Shaping a nanobody against a DUF427 domain-containing protein

We begin with a tryptophan. It sits on a loop of our target, a DUF427 domain-containing protein, right beside a proline, and several side chains of our binder, a 120-residue nanobody, gather around its ring. Every structure and outcome here is a model's prediction, and none comes from an experiment.

Here is the target: MVKVYLNDVLVAEGENPPVVEGNYYFPPSAIKKEYFTDSQTHTTCPWKGKASYYNLNVGETNVNDAAWYYPAPKDAAKNIEGHVAFYKNKVVIKE

And here is the starting nanobody: QWQLVESGGGLVQAGGSLRLSCTASGFLSRFKTVGWYRQTAGNEREWVALIIDGGIIKYADSVKGRFTISRDNAKNTVYLQMNSLKPEDTAVYYCTAIKPIRGPLIEVYWGQGTPVTVSS

This is the structural model for those sequences.
Amino acid sequence: MVKVYLNDVLVAEGENPPVVEGNYYFPPSAIKKEYFTDSQTHTTCPWKGKASYYNLNVGETNVNDAAWYYPAPKDAAKNIEGHVAFYKNKVVIKE
Amino acid sequence: QWQLVESGGGLVQAGGSLRLSCTASGFLSRFKTVGWYRQTAGNEREWVALIIDGGIIKYADSVKGRFTISRDNAKNTVYLQMNSLKPEDTAVYYCTAIKPIRGPLIEVYWGQGTPVTVSS
């Protein structure tokens, strides 16, 4: 079970989430959507596609661009379509 | 500083085979994701074959069963064996090596490309 926290609040957890390029990718069912808001930030990977970003909002704490996902990945990355990954320096990840 | 040099392209008849090679100027083992893209005139580079995270192999649907990617870290070389070639495979083939930086950010290295022409 892999768990993700911001300010000691659980924001995601999943059993054996896929690992791609050293990042855990949590299925949409594994995140607590109430803490996530859409960001305008996007980045592009040549084999995964265009990443969209979430901000995390927990109580008075707001962390911009704390997480990313691929809503329409390229074929090589379709196994993580819609899965959410987190910046390791912006959250606490416990294995 | 890092360089990738492709070779093995050329003119081949439909149904034929070619083997592309891509040699890195340094230790290829430092890159967990390597592969091949191709580009036709007026289009963006498109994915062909990748070795991801040191071992997961994926192919574009258009080349599955015909193309085989492999790597030889001792020779710092990535190969693309192309069999049963079709005119639609005509393109400039680019080798790539991909290094993760932070989060979804990556550093992408490209070769200069090797042209492949498949005549009907």
């Amino acid at each position: 079970m892999v768990k993700v926290y911001l300010n000691d609040v659980l924001v995601a957890e999943g059993e054996n989430p896929p690992v791609v390029e050293g990042n855990y990718y949590f299925p949409p069912s594994a995140i607590k959507k109430e803490y996530f808001t859409d960001s305008q930030t996007h980045t592009t990977c040549p084999w995964k596609g265009k990443a969209s970003y979430y901000n995390l909002n927990v109580g008075e704490t707001n962390v911009n661009d704390a997480a990313w996902y691929y809503p329409a990945p390229k074929d090589a990355a379709k196994n993580i379509e819609g899965h959410v990954a987190f910046y390791k320096n912006k959250v606490v990840i416990k294995e | 500083q890092w360089q990738l040099v492709e070779s093995g392209g050329g003119l081949v008849q439909a149904g034929g085979s070619l083997r592309l090679s891509c040699t890195a100027s340094g230790f290829l083992s430092r890159f967990k994701t390597v592969g091949w893209y191709r580009q036709t005139a007026g289009n963006e580079r498109e994915w062909v074959a990748l070795i991801i995270d040191g071992g997961i192999i994926k192919y574009a649907d258009s080349v599955k069963g015909r193309f085989t990617i492999s790597r030889d870290n001792a020779k710092n070389t990535v190969y693309l064996q192309m069999n049963s070639l079709k005119p639609e495979d005509t393109a400039v083939y680019y080798c790539t090596a991909i290094k993760p930086i932070r989060g979804p950010l990556i550093e992408v290295y490209w070769g200069q490309g090797t042209p492949v022409t498949v005549s009907s």

Numbering runs sequentially along each chain, with no antibody scheme applied. Our tryptophan is target W47, and binder T33, L50 and I52 lie against it. Binder Y37, I106 and V108 meet its neighbor, target P46. The nanobody's CDR2 loop hydrogen-bonds to target N79 and the backbone of target E21 and A76, while CDR3 stretches across to target T43, W68 and Y87.

Mutations are always in the binder. Each mutant is built on the best design so far, which we call the parent, and is compared with it.

1. We start in CDR3 with I98→L/L105→F. I98 only grazes target E21, P46 and W47, while L105 rests on target T43. With these mutations, binding is expected to decrease relative to the parent. The mutant cannot be placed reliably on the target, so we have no new contacts to read. A ring at 105 may be too bulky, but either mutation could be responsible.

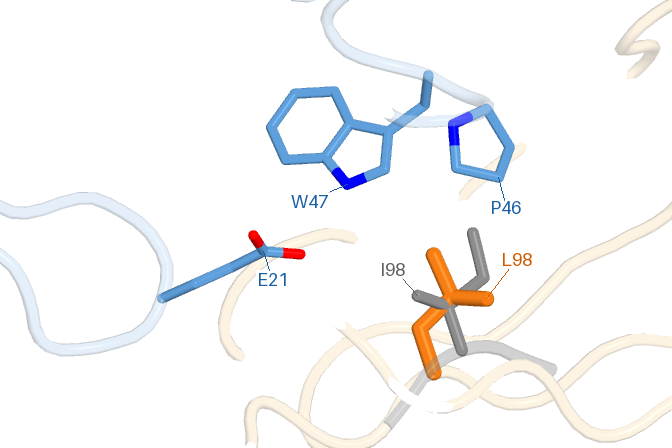
I98→L is shown near target E21, P46 and W47, with the old side chain in gray, the new one in orange and target residues in blue. The close-ups each come from a single predicted structure, whose polar contacts are dashed; the text goes by what most predictions agree on, which may be fewer bonds.

2. Next is K32→S/T33→V, in CDR1. K32 has no stable partner, and T33 lies against target W47. The predicted binding call is an improvement, and this mutant becomes the parent. S32 now touches target E21 and hydrogen-bonds to it, while V33 stays on the tryptophan. A short hydroxyl side chain plausibly suits the glutamate, and a nonpolar one the ring, though we cannot divide the credit.

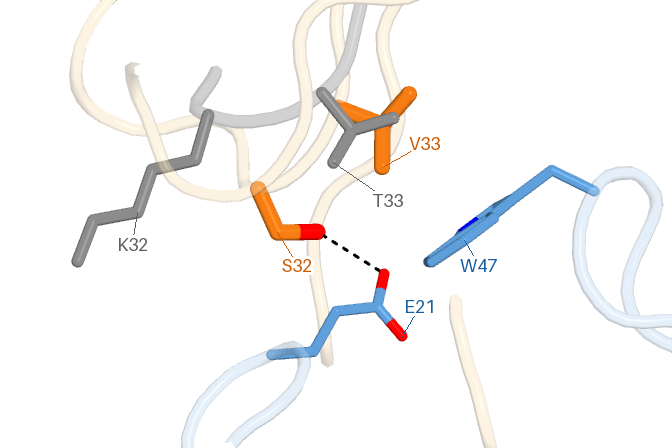
K32→S and T33→V appear with target E21 and W47.

3. Let's talk about R30→D/V33→T, also in CDR1. R30 makes no lasting contact, and V33 sits on target W47. The pair is predicted to hurt binding. D30 finds no partner either. T33 keeps the ring and adds a hydrogen bond to target E21, but binder I98 loses its contact with target W47. The added bond may not repay the lost nonpolar packing, and the charge reversal could also contribute.

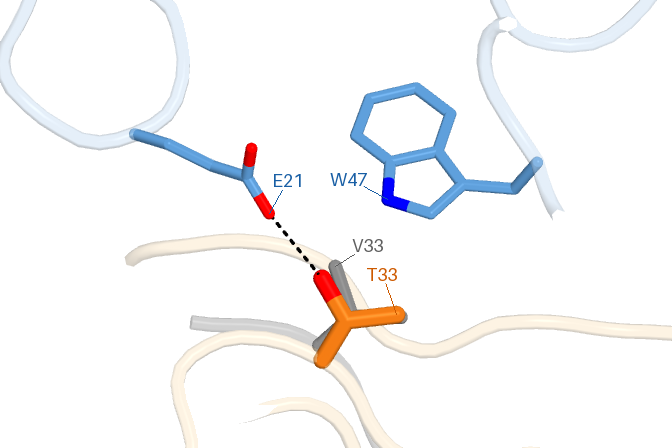
V33→T is shown beside target E21 and W47.

4. P104→F changes a CDR3 proline that nestles against target Y53, W68 and Y87. Once it is made, binding is expected to fall far below the parent's. No dependable bound arrangement emerges. Proline offers a compact ring to those aromatic side chains and also restrains the backbone, so phenylalanine probably spoils the fit, the loop's shape, or both.

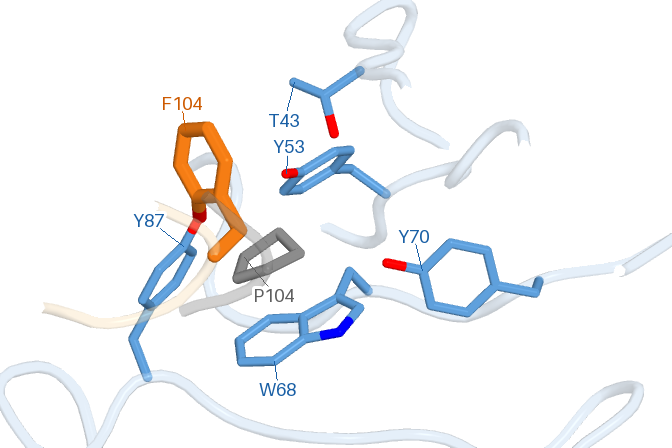
P104→F is shown among target T43, Y53, W68, Y70 and Y87.

5. One step back along CDR3 we have G103→M. This glycine just brushes target N23, W68 and Y87. The computed call on binding: greatly weakened. The model cannot settle on a complex. Glycine fits tight spaces and allows unusual backbone angles, and methionine may fail on either count.

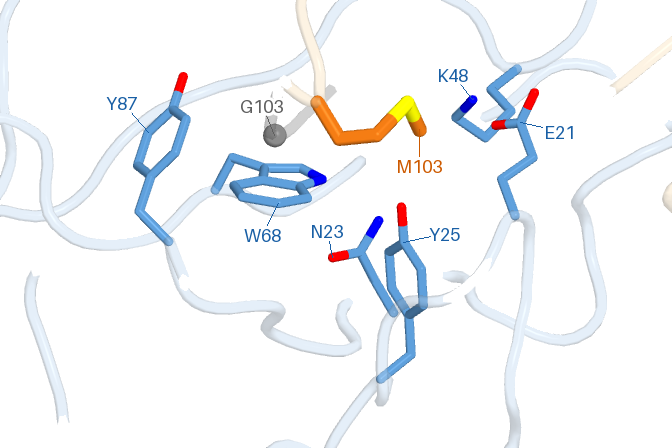
G103→M appears with nearby target residues, including N23, W68 and Y87.

6. Let's turn to V33→T/I98→L. In the parent, both residues press on target W47, one from CDR1 and one from CDR3. The combination is predicted to hurt binding. T33 trades the ring for a hydrogen bond to target E21, and L98 only skims those two target residues. Looser packing around the tryptophan is a likely cause, despite contacts gained elsewhere.

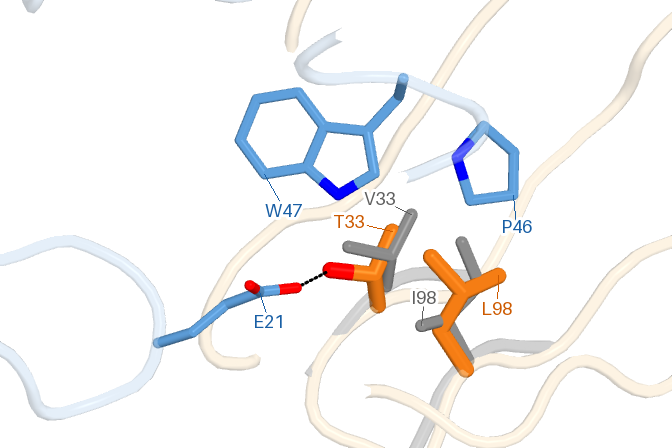
V33→T and I98→L are shown with target E21, P46 and W47.

7. Now take V108→D, late in CDR3, where the valine leans on target P46. With this mutation, binding is expected to increase, so we carry D108 forward. The aspartate still touches the proline. Binder K58 gains a hydrogen bond to target N79 and binder I106 picks up target C45, while binder L50 leaves target W47. No salt bridge appears, so the benefit may come indirectly, from a shift in how the nanobody sits.

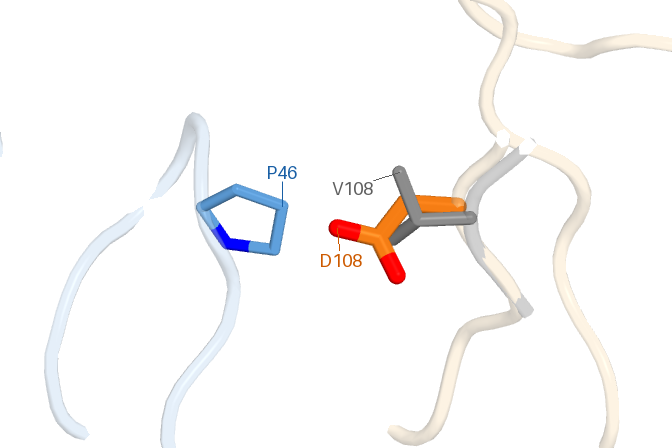
V108→D is shown next to target P46.

8. V33→R/P104→F alters the CDR1 contact with target W47 and the CDR3 contact with target Y53, W68 and Y87. Predicted binding comes out far weaker than the parent's, with no trustworthy placement. P104→F was already very costly alone, so we learn little about arginine at 33.

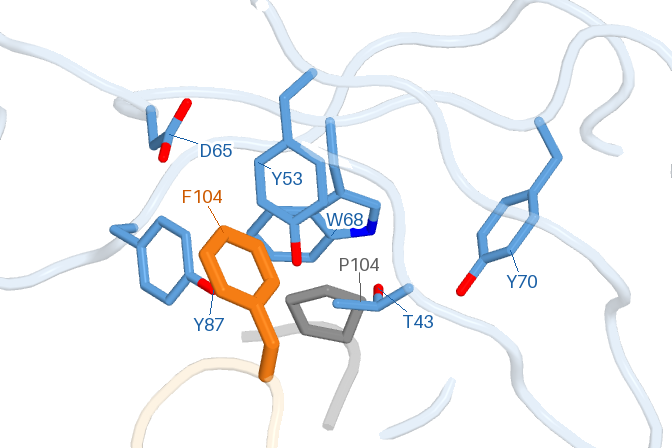
P104→F is laid onto the parent's pose, among target residues including Y53, W68 and Y87.

9. Let's talk about D53→I, in CDR2. The aspartate hydrogen-bonds to the backbone of target E21. The mutation is predicted to hurt binding badly. I53 holds no consistent contact, and its hydrocarbon side chain cannot accept a hydrogen bond. Since nothing else is mutated, we can reasonably infer that this polar link is an important anchor.

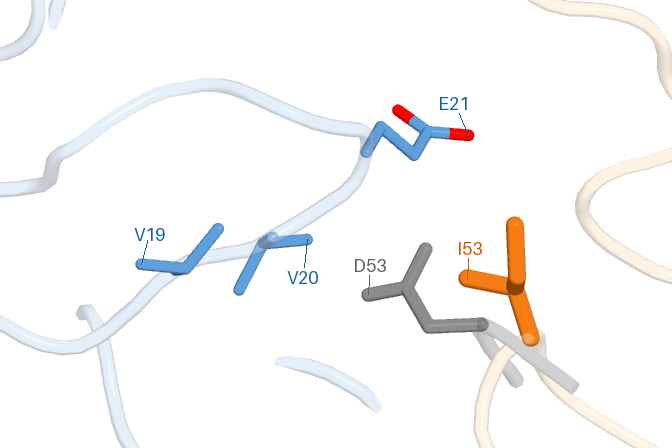
D53→I appears beside target V19, V20 and E21.

10. Back in CDR3 is I98→E/D108→G. Both parent residues touch target P46, and I98 also meets target W47. Binding is expected to stay about level, and we keep the parent. E98 hydrogen-bonds to the tryptophan but brings its negative charge close to target E21, while G108 drops out of contact. Binder E46 also gains a salt bridge to target K74. Gains and losses may simply cancel.

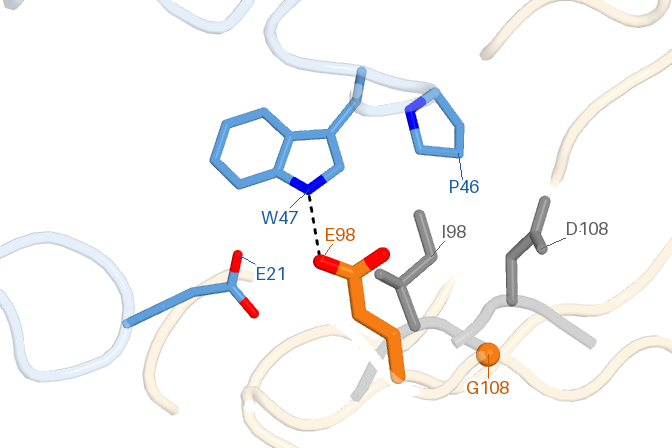
I98→E and D108→G are shown with target E21, P46 and W47.

11. D53→Y/P104→Q replaces the aspartate on the backbone of target E21 and the proline against target Y53, W68 and Y87. The modelled binding call: sharply weakened. We get no reliable structure to inspect. The result fits the single mutants at these positions, although it cannot tell us how much each new side chain costs.

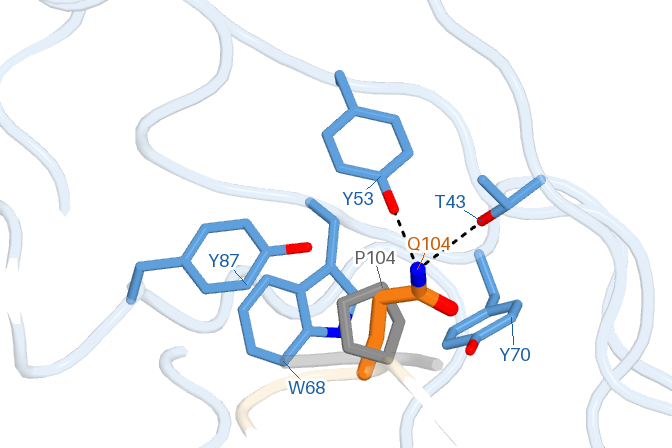
P104→Q is shown among target T43, Y53, W68, Y70 and Y87.

12. Let's look at S32→D/K58→R. S32 hydrogen-bonds to target E21, while K58, in CDR2, lies along target A76 and bonds to its backbone and to target N79. The pair is predicted to hurt binding severely, and the bound geometry is left uncertain. Aspartate may repel the glutamate, and arginine's broader tip may not fit where lysine does, but neither effect is isolated.

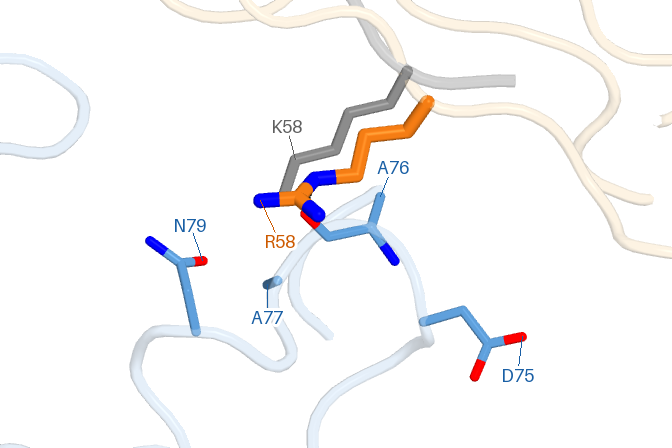
K58→R appears with target D75, A76, A77 and N79.

13. I106→S puts a small polar residue in CDR3, where isoleucine covers target C45 and P46. Once it is made, binding is expected to remain about the same, and the parent stays. Serine hardly reaches those residues, while binder P104 gains a contact with target A51. Either the isoleucine's packing contributes little, or a small adjustment of the loop makes up for it.

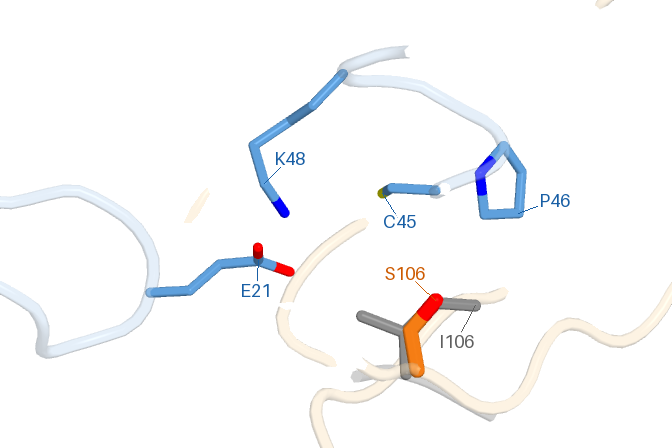
I106→S is shown near target E21, C45, P46 and K48.

14. With S32→K/I106→F, we change the serine bonded to target E21 and the isoleucine on target C45 and P46. The call is for much weaker predicted binding. K32 loses the glutamate, whereas F106 keeps both of its partners. That points toward position 32, though the larger ring could carry its own cost. Notice that an opposite charge does not guarantee a salt bridge: lysine may just be too long here.

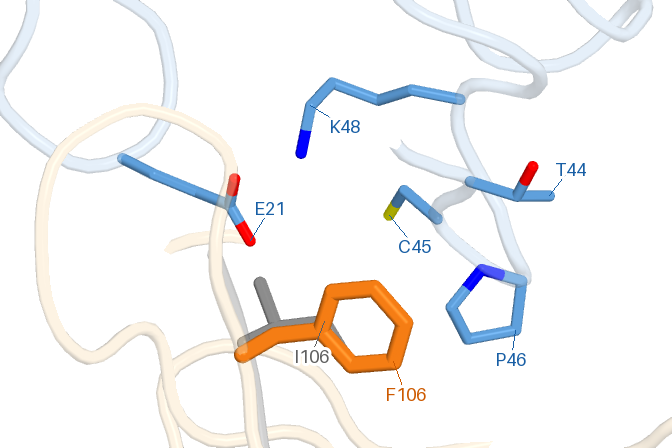
I106→F appears with target residues including T44, C45 and P46.

15. Let's talk about P100→L/I106→G, both in CDR3. P100 lightly touches target E21, and I106 rests on target C45 and P46. Together they are predicted to hurt binding a great deal. L100 now lies against the glutamate, and G106 loses its partners. The contacts do not readily explain so large a drop, given that serine is tolerated at 106. Removing a proline while adding a glycine may leave the loop too flexible.

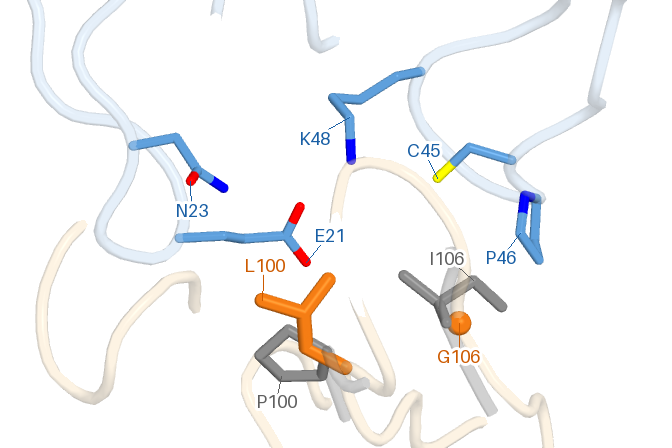
P100→L and I106→G are shown with target E21, N23, C45, P46 and K48.

16. S32→G changes only the CDR1 serine that hydrogen-bonds to target E21. With glycine there, binding is expected to decrease relative to the parent. G32 makes no sustained contact with the target. This is our cleanest evidence that the serine itself contributes, probably through its hydroxyl, although glycine may also loosen the loop.

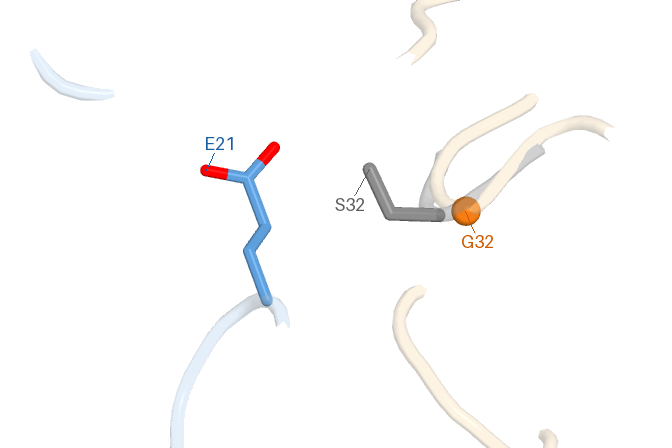
S32→G is shown beside target E21.

17. G55→S/I101→L pairs a CDR2 position with a CDR3 position, neither in regular contact with the target. The computed binding call is an improvement, and both mutations pass into the new parent. Neither new residue engages the target, and binder R102 loses its contact with target Y87. The contacts do not explain this gain; an effect on loop shape is one possibility.

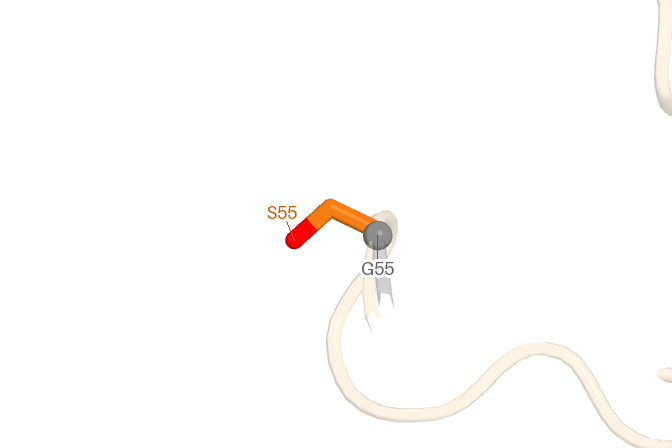
G55→S is shown with no target residue close enough to be drawn.

18. Let's consider V33→T/I106→G. V33 sits against target W47, and I106 against target C45 and P46. The pair is predicted to hurt binding greatly, and no convincing complex emerges. Both mutations take nonpolar surface away from the same target loop, which may be more than the interface can absorb, but we cannot separate their effects.

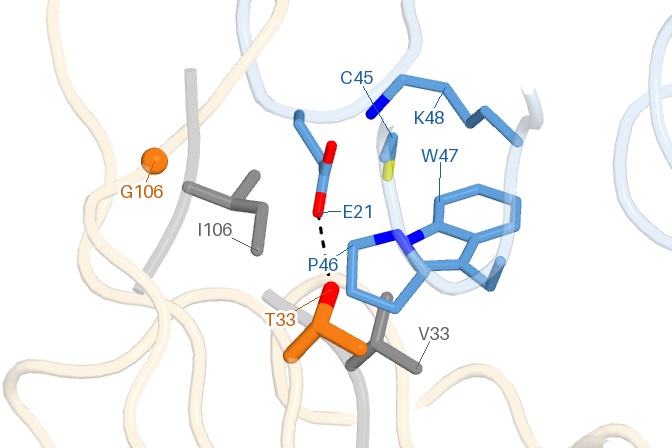
V33→T and I106→G appear with target E21, C45, P46, W47 and K48.

The best design overall is mutant 17, which carries K32→S/T33→V/G55→S/I101→L/V108→D relative to the start. It is predicted to bind far better than the starting nanobody, and its interface is modelled with confidence.

Here is its sequence: QWQLVESGGGLVQAGGSLRLSCTASGFLSRFSVVGWYRQTAGNEREWVALIIDGSIIKYADSVKGRFTISRDNAKNTVYLQMNSLKPEDTAVYYCTAIKPLRGPLIEDYWGQGTPVTVSS

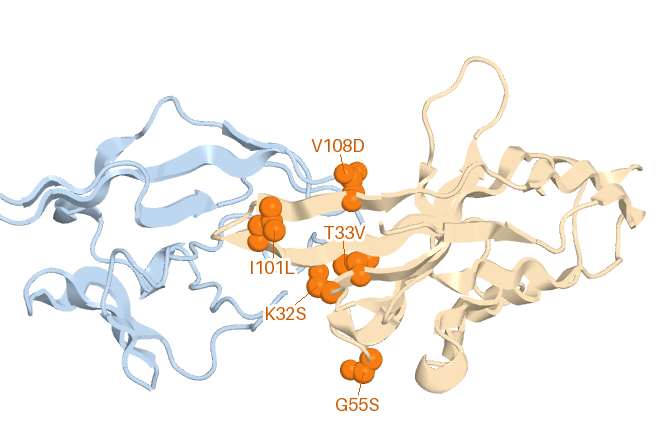
The whole final complex has the target in pale blue and the binder in pale orange, with side chains that differ from the start as orange spheres.

So what does this target want? Around target W47, the predictions favor a nonpolar cradle of binder V33, L50, I52 and I98. Every mutant that returns threonine to 33 ranks lower, though always with a second mutation present. At target E21, they favor short hydrogen-bonding partners, S32 and especially D53, which reaches the backbone. Against target Y53, W68 and Y87, they favor a compact G103 and P104.

Supporting contacts come from binder Y37 at target P46, binder W47 at target D75 and A76, binder K58 at target A76 and N79, and binder L105 at target T43, although none is tested alone. Near target P46 there is more freedom: 106 tolerates serine, and aspartate is preferred to valine at 108. S55 and L101 are favored as a pair, without any lasting contact.

The predictions argue most clearly against bulky side chains at 103 or 104, a hydrophobic replacement at 53, and removing the serine at 32. They favor keeping those positions small and precisely placed, with nonpolar side chains around the target's tryptophan.